The target is a MaoC-like domain-containing protein from Actinomycetes.

Target sequence: MTHAPPERLERTHAATLRTLVQYAGASGDFYEMHYDLPFARERGHAELSVHGLLKAAWLGQLVDEWFAGRGRVASFEVSYRGMDFRDQPVTCGGEVTRREGSIVELALWTKNADGDTTTTGAAVIELDDPSGSDG

Starting nanobody, numbered sequentially along the chain: EVQLVESGGGLVQPGGSLRLSCTTSTSLLRIAFAGWYRQAPGKQRELVASIAQGGGTNYADSMKGRFTISRDNARNTVFLEMNNLTTEDTAVYYCNAFVQLSSTKFRMYWGQGTQVTVSS

Structure prediction before any mutation:
């Protein structure tokens, strides 16, 4: 019987070229850094960059999985700190920083393959059942 | 501070239609994603539809074909057209937006909600 969500969760993603093309179409963000390799190389990068908003979506997925069926995301924010690149792993993680009644506060991050933080974020979850009854 | 104001809710008969509006206090060009969620009494809040700045839409499976999300940049408004309503569509409907605050920072905002009641 599972009583509470874990204090920490991580998931790894890697965006392929197909991923980036699909995301450009869905979001309308057609900046060439995300799909045009010669363009990226002219600007000093060996590889296509991952959309910041795609990384935010991956963090949203993490939070949704973490608290599925237990609450709702009351607030969510992200700040981009660095680039991530096609076909390189991006570790999306989060940890509980505070619990009070029905409120759970999370710190969120993405990290590149070298362990550098490339995105920071925060979320607040409002639990459906603050008493912690058999849920 | 970004504000989202929903309107267009009310009482409608089964089979009827409503159009919900979410007017934002900021340009829709700053909104990466906007959407509609709903929460029926005793149930969890669930996604109904979302729309990206570039126009891509996403719908919950149960809403496909009946509901349409759209945006009007000139009026800073996101719409939800709801057709063929049933009593199961009775809920509070909430506008949601993921807004660019700076070149590197995005934040999610919620409206206060508008009641939709489908009843004969």

All structures and binding effects described here are computed predictions, not experimental measurements.

## Round 1: positions 53 and 56

Gln53→Thr/Gly56→Phe changes two binder CDR2 residues that only graze target Ser27 and Ala26, respectively. After these swaps, the binder is predicted to bind far more loosely. No reliable pose emerges. A phenyl ring may not fit where glycine sat, though either swap could be responsible.

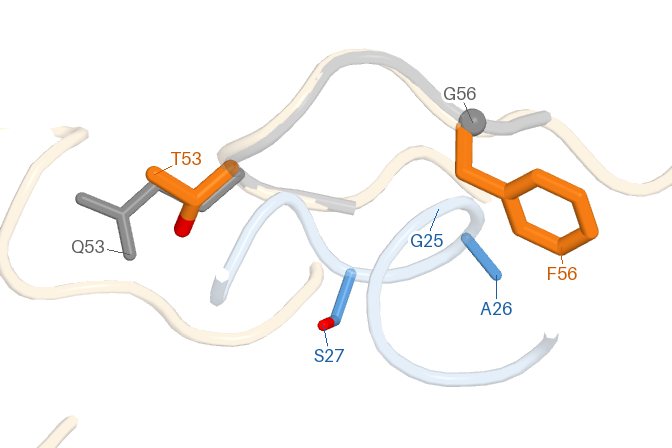
Gln53→Thr/Gly56→Phe laid onto the earlier pose near target Gly25, Ala26 and Ser27, with old side chains gray, new ones orange and target residues blue. Only one of the repeated predictions is pictured each time, with dashes for its possible hydrogen bonds; the text counts only contacts that most of the models share.

## Round 2: positions 33 and 108

Phe33→Val/Met108→Phe alters a CDR1 residue that brushes target Tyr23 and a CDR3 methionine that rests on target Val73, Ser75 and Phe76, sharing a backbone hydrogen bond with the last. The variant is predicted to lose much of its affinity. It cannot be placed with confidence, perhaps because a rigid ring cannot follow the surface as flexible methionine does.

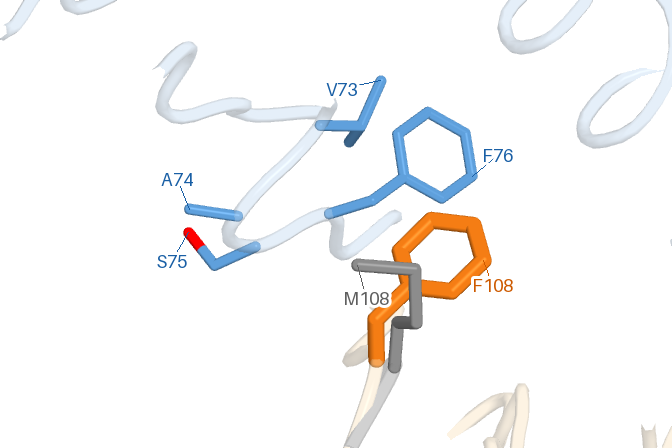
Met108→Phe laid onto the earlier pose beside target Val73 to Phe76.

## Round 3: positions 53 and 106

Gln53→Ser/Phe106→Ile replaces the glutamine near target Ser27 and a CDR3 ring that lies against target Leu53, Val78 and Tyr80. Modelling suggests poorer binding. Ser53 hydrogen-bonds to the backbone of target Ser27, but Ile106 loses the Val78 packing, and binder Phe98 loses contact with target Leu53 and Ala56. Thinner hydrophobic packing may outweigh the new bond.

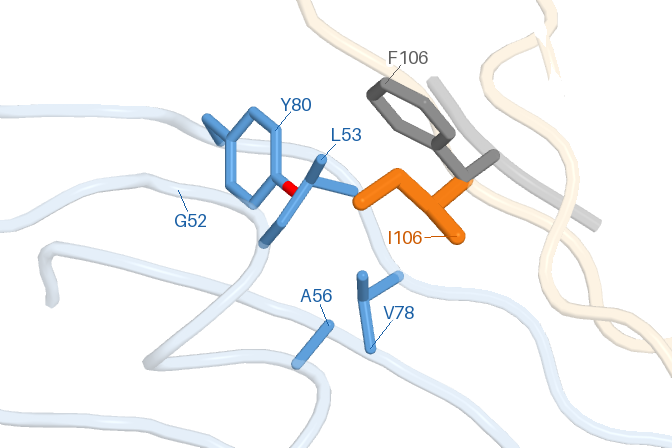
Phe106→Ile among target Gly52, Leu53, Ala56, Val78 and Tyr80.

## Round 4: positions 105 and 106

Lys105→Ala/Phe106→Trp removes a lysine that skims target Glu77, Val78 and Ser79, and enlarges the ring on target Leu53, Val78 and Tyr80. The predicted outcome is a less stable complex. Trp106 keeps the same partners, so contacts offer little explanation. Crowding, or the loss of a positive charge near target Glu77, may contribute.

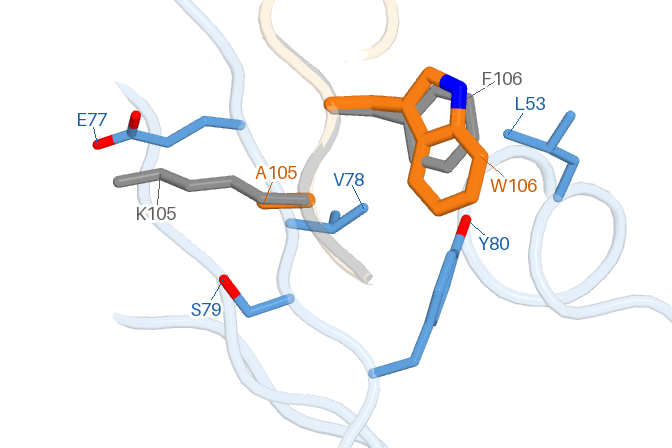
Lys105→Ala/Phe106→Trp with target Leu53 and Glu77 to Tyr80.

## Round 5: positions 107 and 108

Arg107→Tyr/Met108→Tyr replaces the arginine that forms a salt bridge with target Glu77 and the methionine on target Val73, Ser75 and Phe76. After these swaps, the binder is expected to bind far more weakly. Its pose is uncertain. Removing the charge and putting another ring at 108 are both plausible causes.

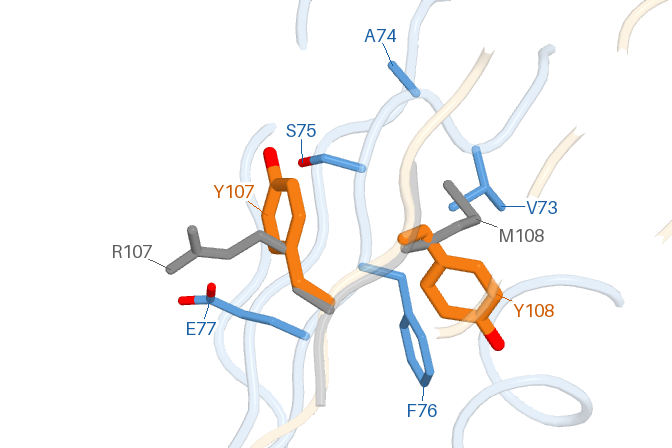
Arg107→Tyr/Met108→Tyr laid onto the earlier pose along target Val73 to Glu77.

## Round 6: positions 54 and 104

Gly54→Leu/Thr104→Gln changes two residues that make backbone hydrogen bonds, to target Ser27 and Tyr80 respectively; the threonine also leans on Tyr80. The variant is expected to lose affinity sharply. No dependable pose is found. Either larger side chain might disturb the close approach that backbone pairing needs.

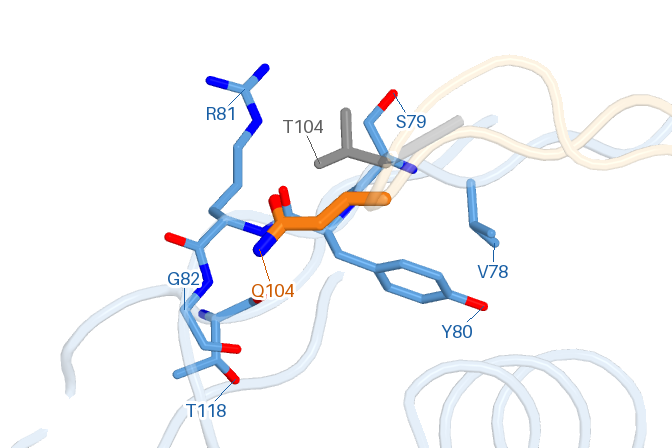
Thr104→Gln laid onto the earlier pose near target Val78 to Gly82 and Thr118.

## Round 7: positions 104 and 107

Thr104→Ile/Arg107→Lys alters the threonine on target Tyr80 and the arginine paired with target Glu77. Modelling suggests better binding, and the variant becomes the running best. Ile104 keeps the backbone bond but not the packing, while Lys107 lies against Glu77 without a salt bridge. These contacts do not explain the gain.

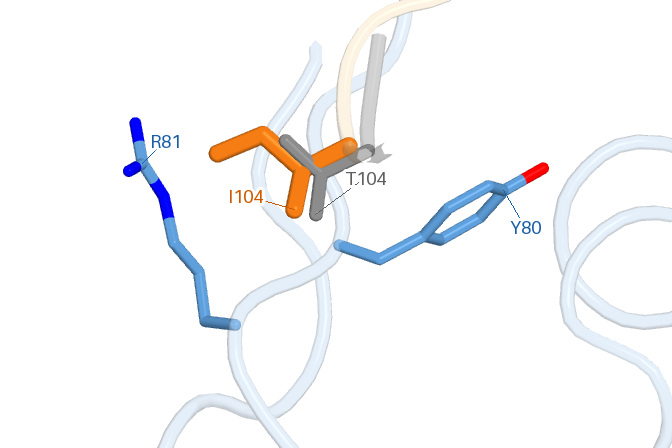
Thr104→Ile beside target Tyr80 and Arg81.

## Round 8: positions 33 and 106

Phe33→Thr/Phe106→Leu removes two rings. The first lightly touches target Tyr23, Ser27 and Leu53, and the second now rests on target Leu53 and Tyr80. The computed outcome is a more stable complex, and both swaps are carried forward.

Thr33 makes no lasting target contact. Leu106 packs against target Leu53 and Val78 and keeps the backbone bond to Val78, while binder Phe98 loses target Leu53 and Ala56. Leucine may fit this hydrophobic patch between helix and strand more comfortably, although the two swaps cannot be separated.

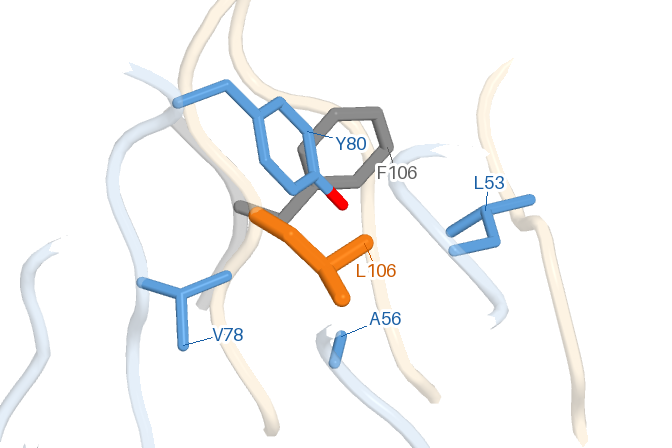
Phe106→Leu among target Leu53, Ala56, Val78 and Tyr80.

## Round 9: positions 32 and 54

Ala32→Tyr/Gly54→Asn enlarges the CDR1 alanine on target Leu53 and the glycine bonded to the backbone of target Ser27. After these swaps, the binder is predicted to bind more loosely. Tyr32 gains no new partner, and Asn54 bonds to the backbone of target Gly25 and Ala26 instead. The added bulk or the rearranged bonding may be unfavorable.

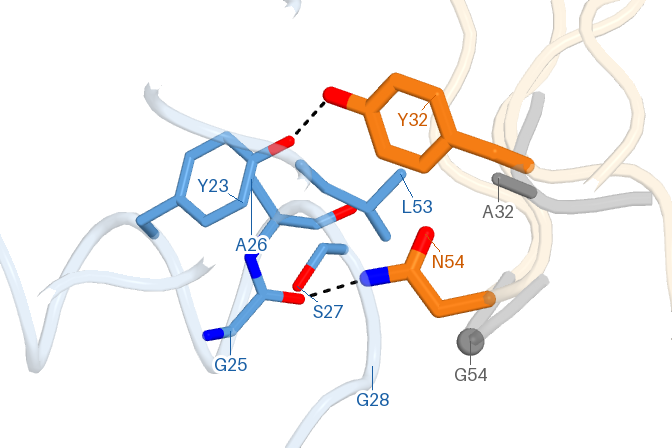
Ala32→Tyr/Gly54→Asn with target Tyr23, Gly25 to Gly28 and Leu53.

## Round 10: positions 106 and 107

Leu106→Phe/Lys107→Arg restores two starting residues, replacing the leucine on target Leu53 and Val78 and the lysine on target Glu77. The variant is predicted to lose affinity. Phe106 trades Val78 packing for Tyr80, the salt bridge returns, and binder Phe98 regains target Leu53 and Ala56. Since these added contacts do not rescue it, the fit of the leucine and lysine pair may matter more.

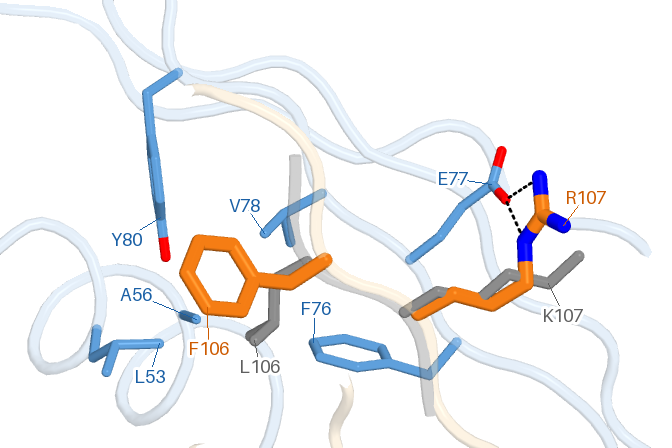
Leu106→Phe/Lys107→Arg with target Leu53, Ala56, Phe76, Glu77, Val78 and Tyr80.

## Round 11: positions 98 and 106

Phe98→Trp/Leu106→Lys changes the CDR3 ring on target Phe76 and the leucine on target Leu53 and Val78. Modelling suggests much poorer binding. The binder has no well-defined pose. Burying a charge among hydrophobic residues is probably costly, and tryptophan may add crowding.

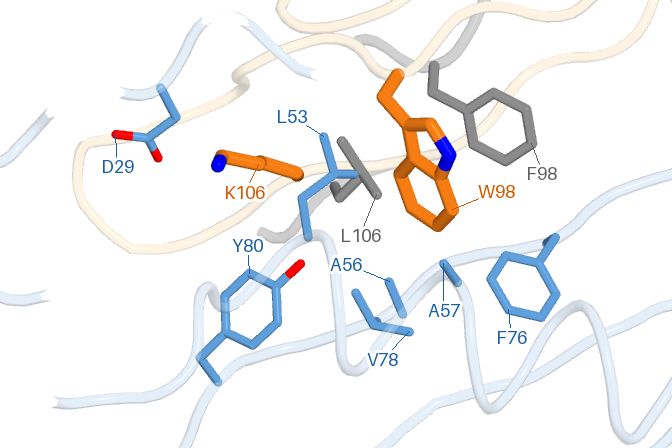
Phe98→Trp/Leu106→Lys with target Asp29, Leu53, Ala56, Ala57, Phe76, Val78 and Tyr80.

## Round 12: positions 52 and 107

Ala52→Leu/Lys107→Arg replaces a CDR2 alanine that just reaches target Ala26 and Ser27, and the lysine on target Glu77. The predicted stability of the complex is about unchanged, so the running best stays. Leu52 packs against target Tyr23, Ala26 and Ser27, binder Gly56 gains a backbone bond to Ala26, and the salt bridge re-forms. The swaps may offset each other, or both may matter little.

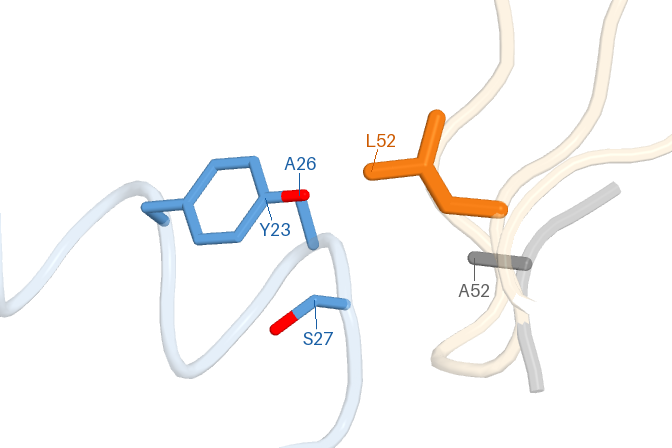
Ala52→Leu beside target Tyr23, Ala26 and Ser27.

## Round 13: positions 52 and 108

Ala52→Tyr/Met108→Phe puts rings in place of the alanine near target Ala26 and Ser27 and the methionine on target Val73, Ser75 and Phe76. After these swaps, the binder is expected to bind far more loosely. No credible pose results. Rings at 108 have now accompanied steep predicted losses with different partner swaps, which points to a poor fit there and leaves Tyr52 hard to judge.

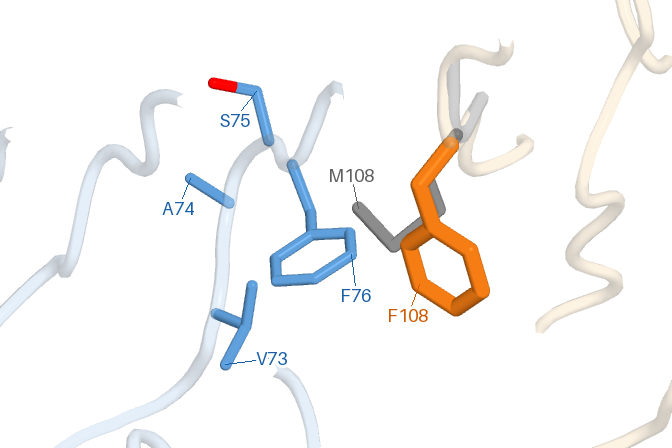
Met108→Phe beside target Val73 to Phe76.

## Round 14: positions 103 and 106

Ser103→Lys/Leu106→Thr changes a CDR3 serine at the edge of target Tyr80 and the leucine on target Leu53 and Val78. The variant is expected to lose affinity. Lys103 remains peripheral. Thr106 hydrogen-bonds to Tyr80 but gives up packing on Val78, suggesting that a polar bond is a poor substitute for hydrophobic cover here.

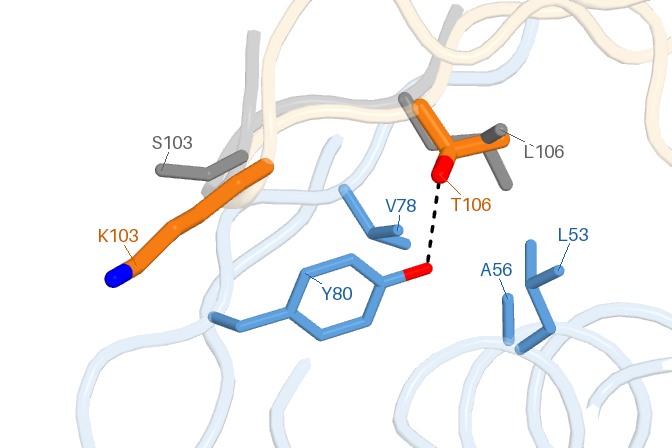
Ser103→Lys/Leu106→Thr with target Leu53, Ala56, Val78 and Tyr80.

## Round 15: positions 54 and 56

Gly54→Gln/Gly56→Ile adds side chains to one glycine bonded to the backbone of target Ser27 and another that grazes target Ala26. Modelling suggests roughly unchanged binding, and neither swap is kept. Gln54 loses the bond but rests on target Gly28, while Ile56 packs against Ala26. The new packing may compensate, so neither position appears to require glycine strictly.

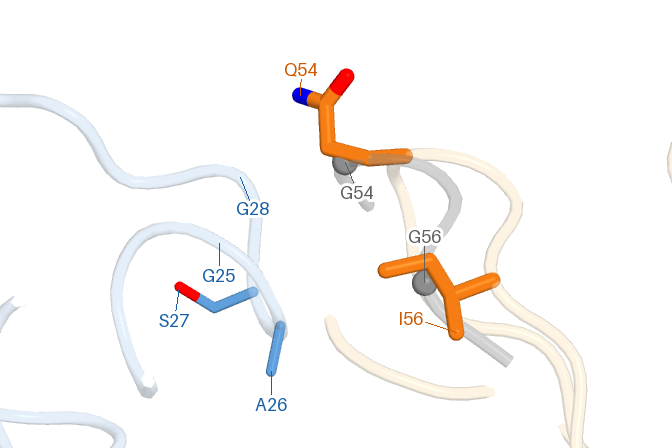
Gly54→Gln/Gly56→Ile along target Gly25 to Gly28.

## Round 16: positions 103 and 106

Ser103→Tyr/Leu106→Ile replaces the serine near target Tyr80 and the leucine on target Leu53 and Val78. The computed outcome is a much less stable complex. Both new residues keep their predecessors' contacts, which leaves the loss unexplained. Isoleucine and threonine both branch next to the backbone, and their poor showing in rounds 3, 14 and 16 hints that this shape does not suit position 106.

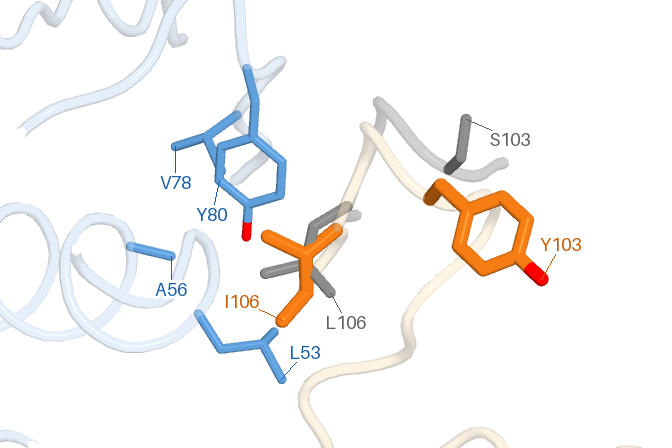
Ser103→Tyr/Leu106→Ile with target Leu53, Ala56, Val78 and Tyr80.

## Round 17: positions 98 and 108

Phe98→Leu/Met108→Ser shrinks two residues that both contact target Phe76, the methionine also covering target Val73 and Ser75. After these swaps, the binder is predicted to bind far more weakly. It has no trustworthy pose, plausibly because too little hydrophobic surface remains against this strand.

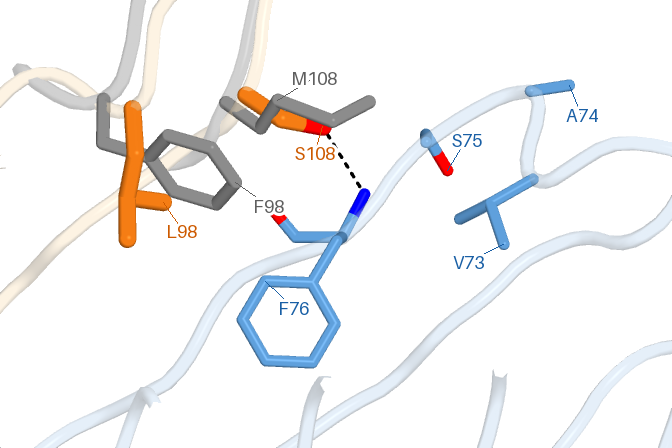
Phe98→Leu/Met108→Ser beside target Val73 to Phe76.

## Round 18: positions 52 and 104

Ala52→Met/Ile104→Thr lengthens the alanine near target Ala26 and Ser27 and restores threonine where isoleucine bonds to the backbone of target Tyr80. The variant is predicted to gain affinity and becomes the running best. Met52 packs against target Tyr23, Ala26 and Ser27, while Thr104 keeps the backbone bond. Flexible methionine may settle well on this helix, but Leu52 reached the same residues without a net gain, so Thr104 may also contribute.

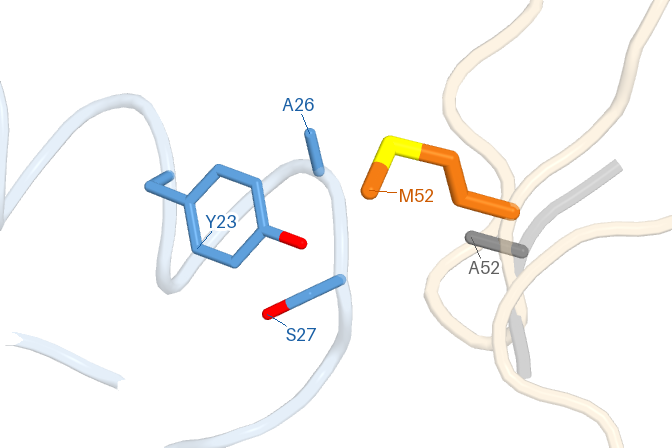
Ala52→Met beside target Tyr23, Ala26 and Ser27.

## The final design

The round 18 variant is the best overall and is predicted to bind far better than the start, with a confidently modelled interface. It carries Phe33→Thr/Ala52→Met/Phe106→Leu/Arg107→Lys.

Final sequence: EVQLVESGGGLVQPGGSLRLSCTTSTSLLRIATAGWYRQAPGKQRELVASIMQGGGTNYADSMKGRFTISRDNARNTVFLEMNNLTTEDTAVYYCNAFVQLSSTKLKMYWGQGTQVTVSS

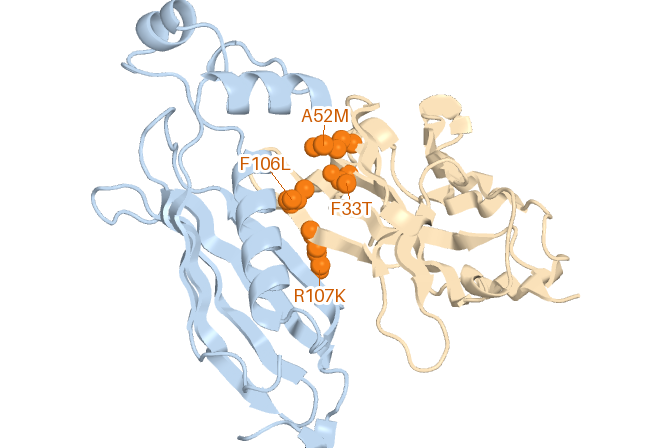
The final complex, with the target pale blue, the binder pale orange and side chains that differ from the start as orange spheres.

## What the target wants

The predictions favor a CDR3 that runs along the target strand from Val73 to Tyr80, with binder positions 104, 106 and 108 making backbone hydrogen bonds to target Tyr80, Val78 and Phe76. The preferred side chains are leucine at 106 against target Leu53 and Val78, flexible methionine at 108, and phenylalanine at 98 against target Phe76. Lysine at 107 suits target Glu77 without needing a salt bridge, and position 104 accepts threonine or isoleucine.

In CDR2, the models favor methionine at 52 against target Tyr23, Ala26 and Ser27. Glycines at 54 and 56 allow backbone bonds to that helix, though glutamine and isoleucine are tolerated together. Binder Ala32 and Gln100 touch target Leu53, and threonine can replace the ring at 33. The framework, never varied here, adds hydrogen bonds from Gln44 to target Gly69 and Asp128 and from Trp110 to target Val73.

The predictions argue against rings or serine at 108, against replacing Phe98, and against aromatic, charged, polar or beta-branched residues at 106. Added rings at 32, 52, 56, 103 and 107 also appear only in poorer variants. Because every round pairs two swaps, each single-position preference remains an inference.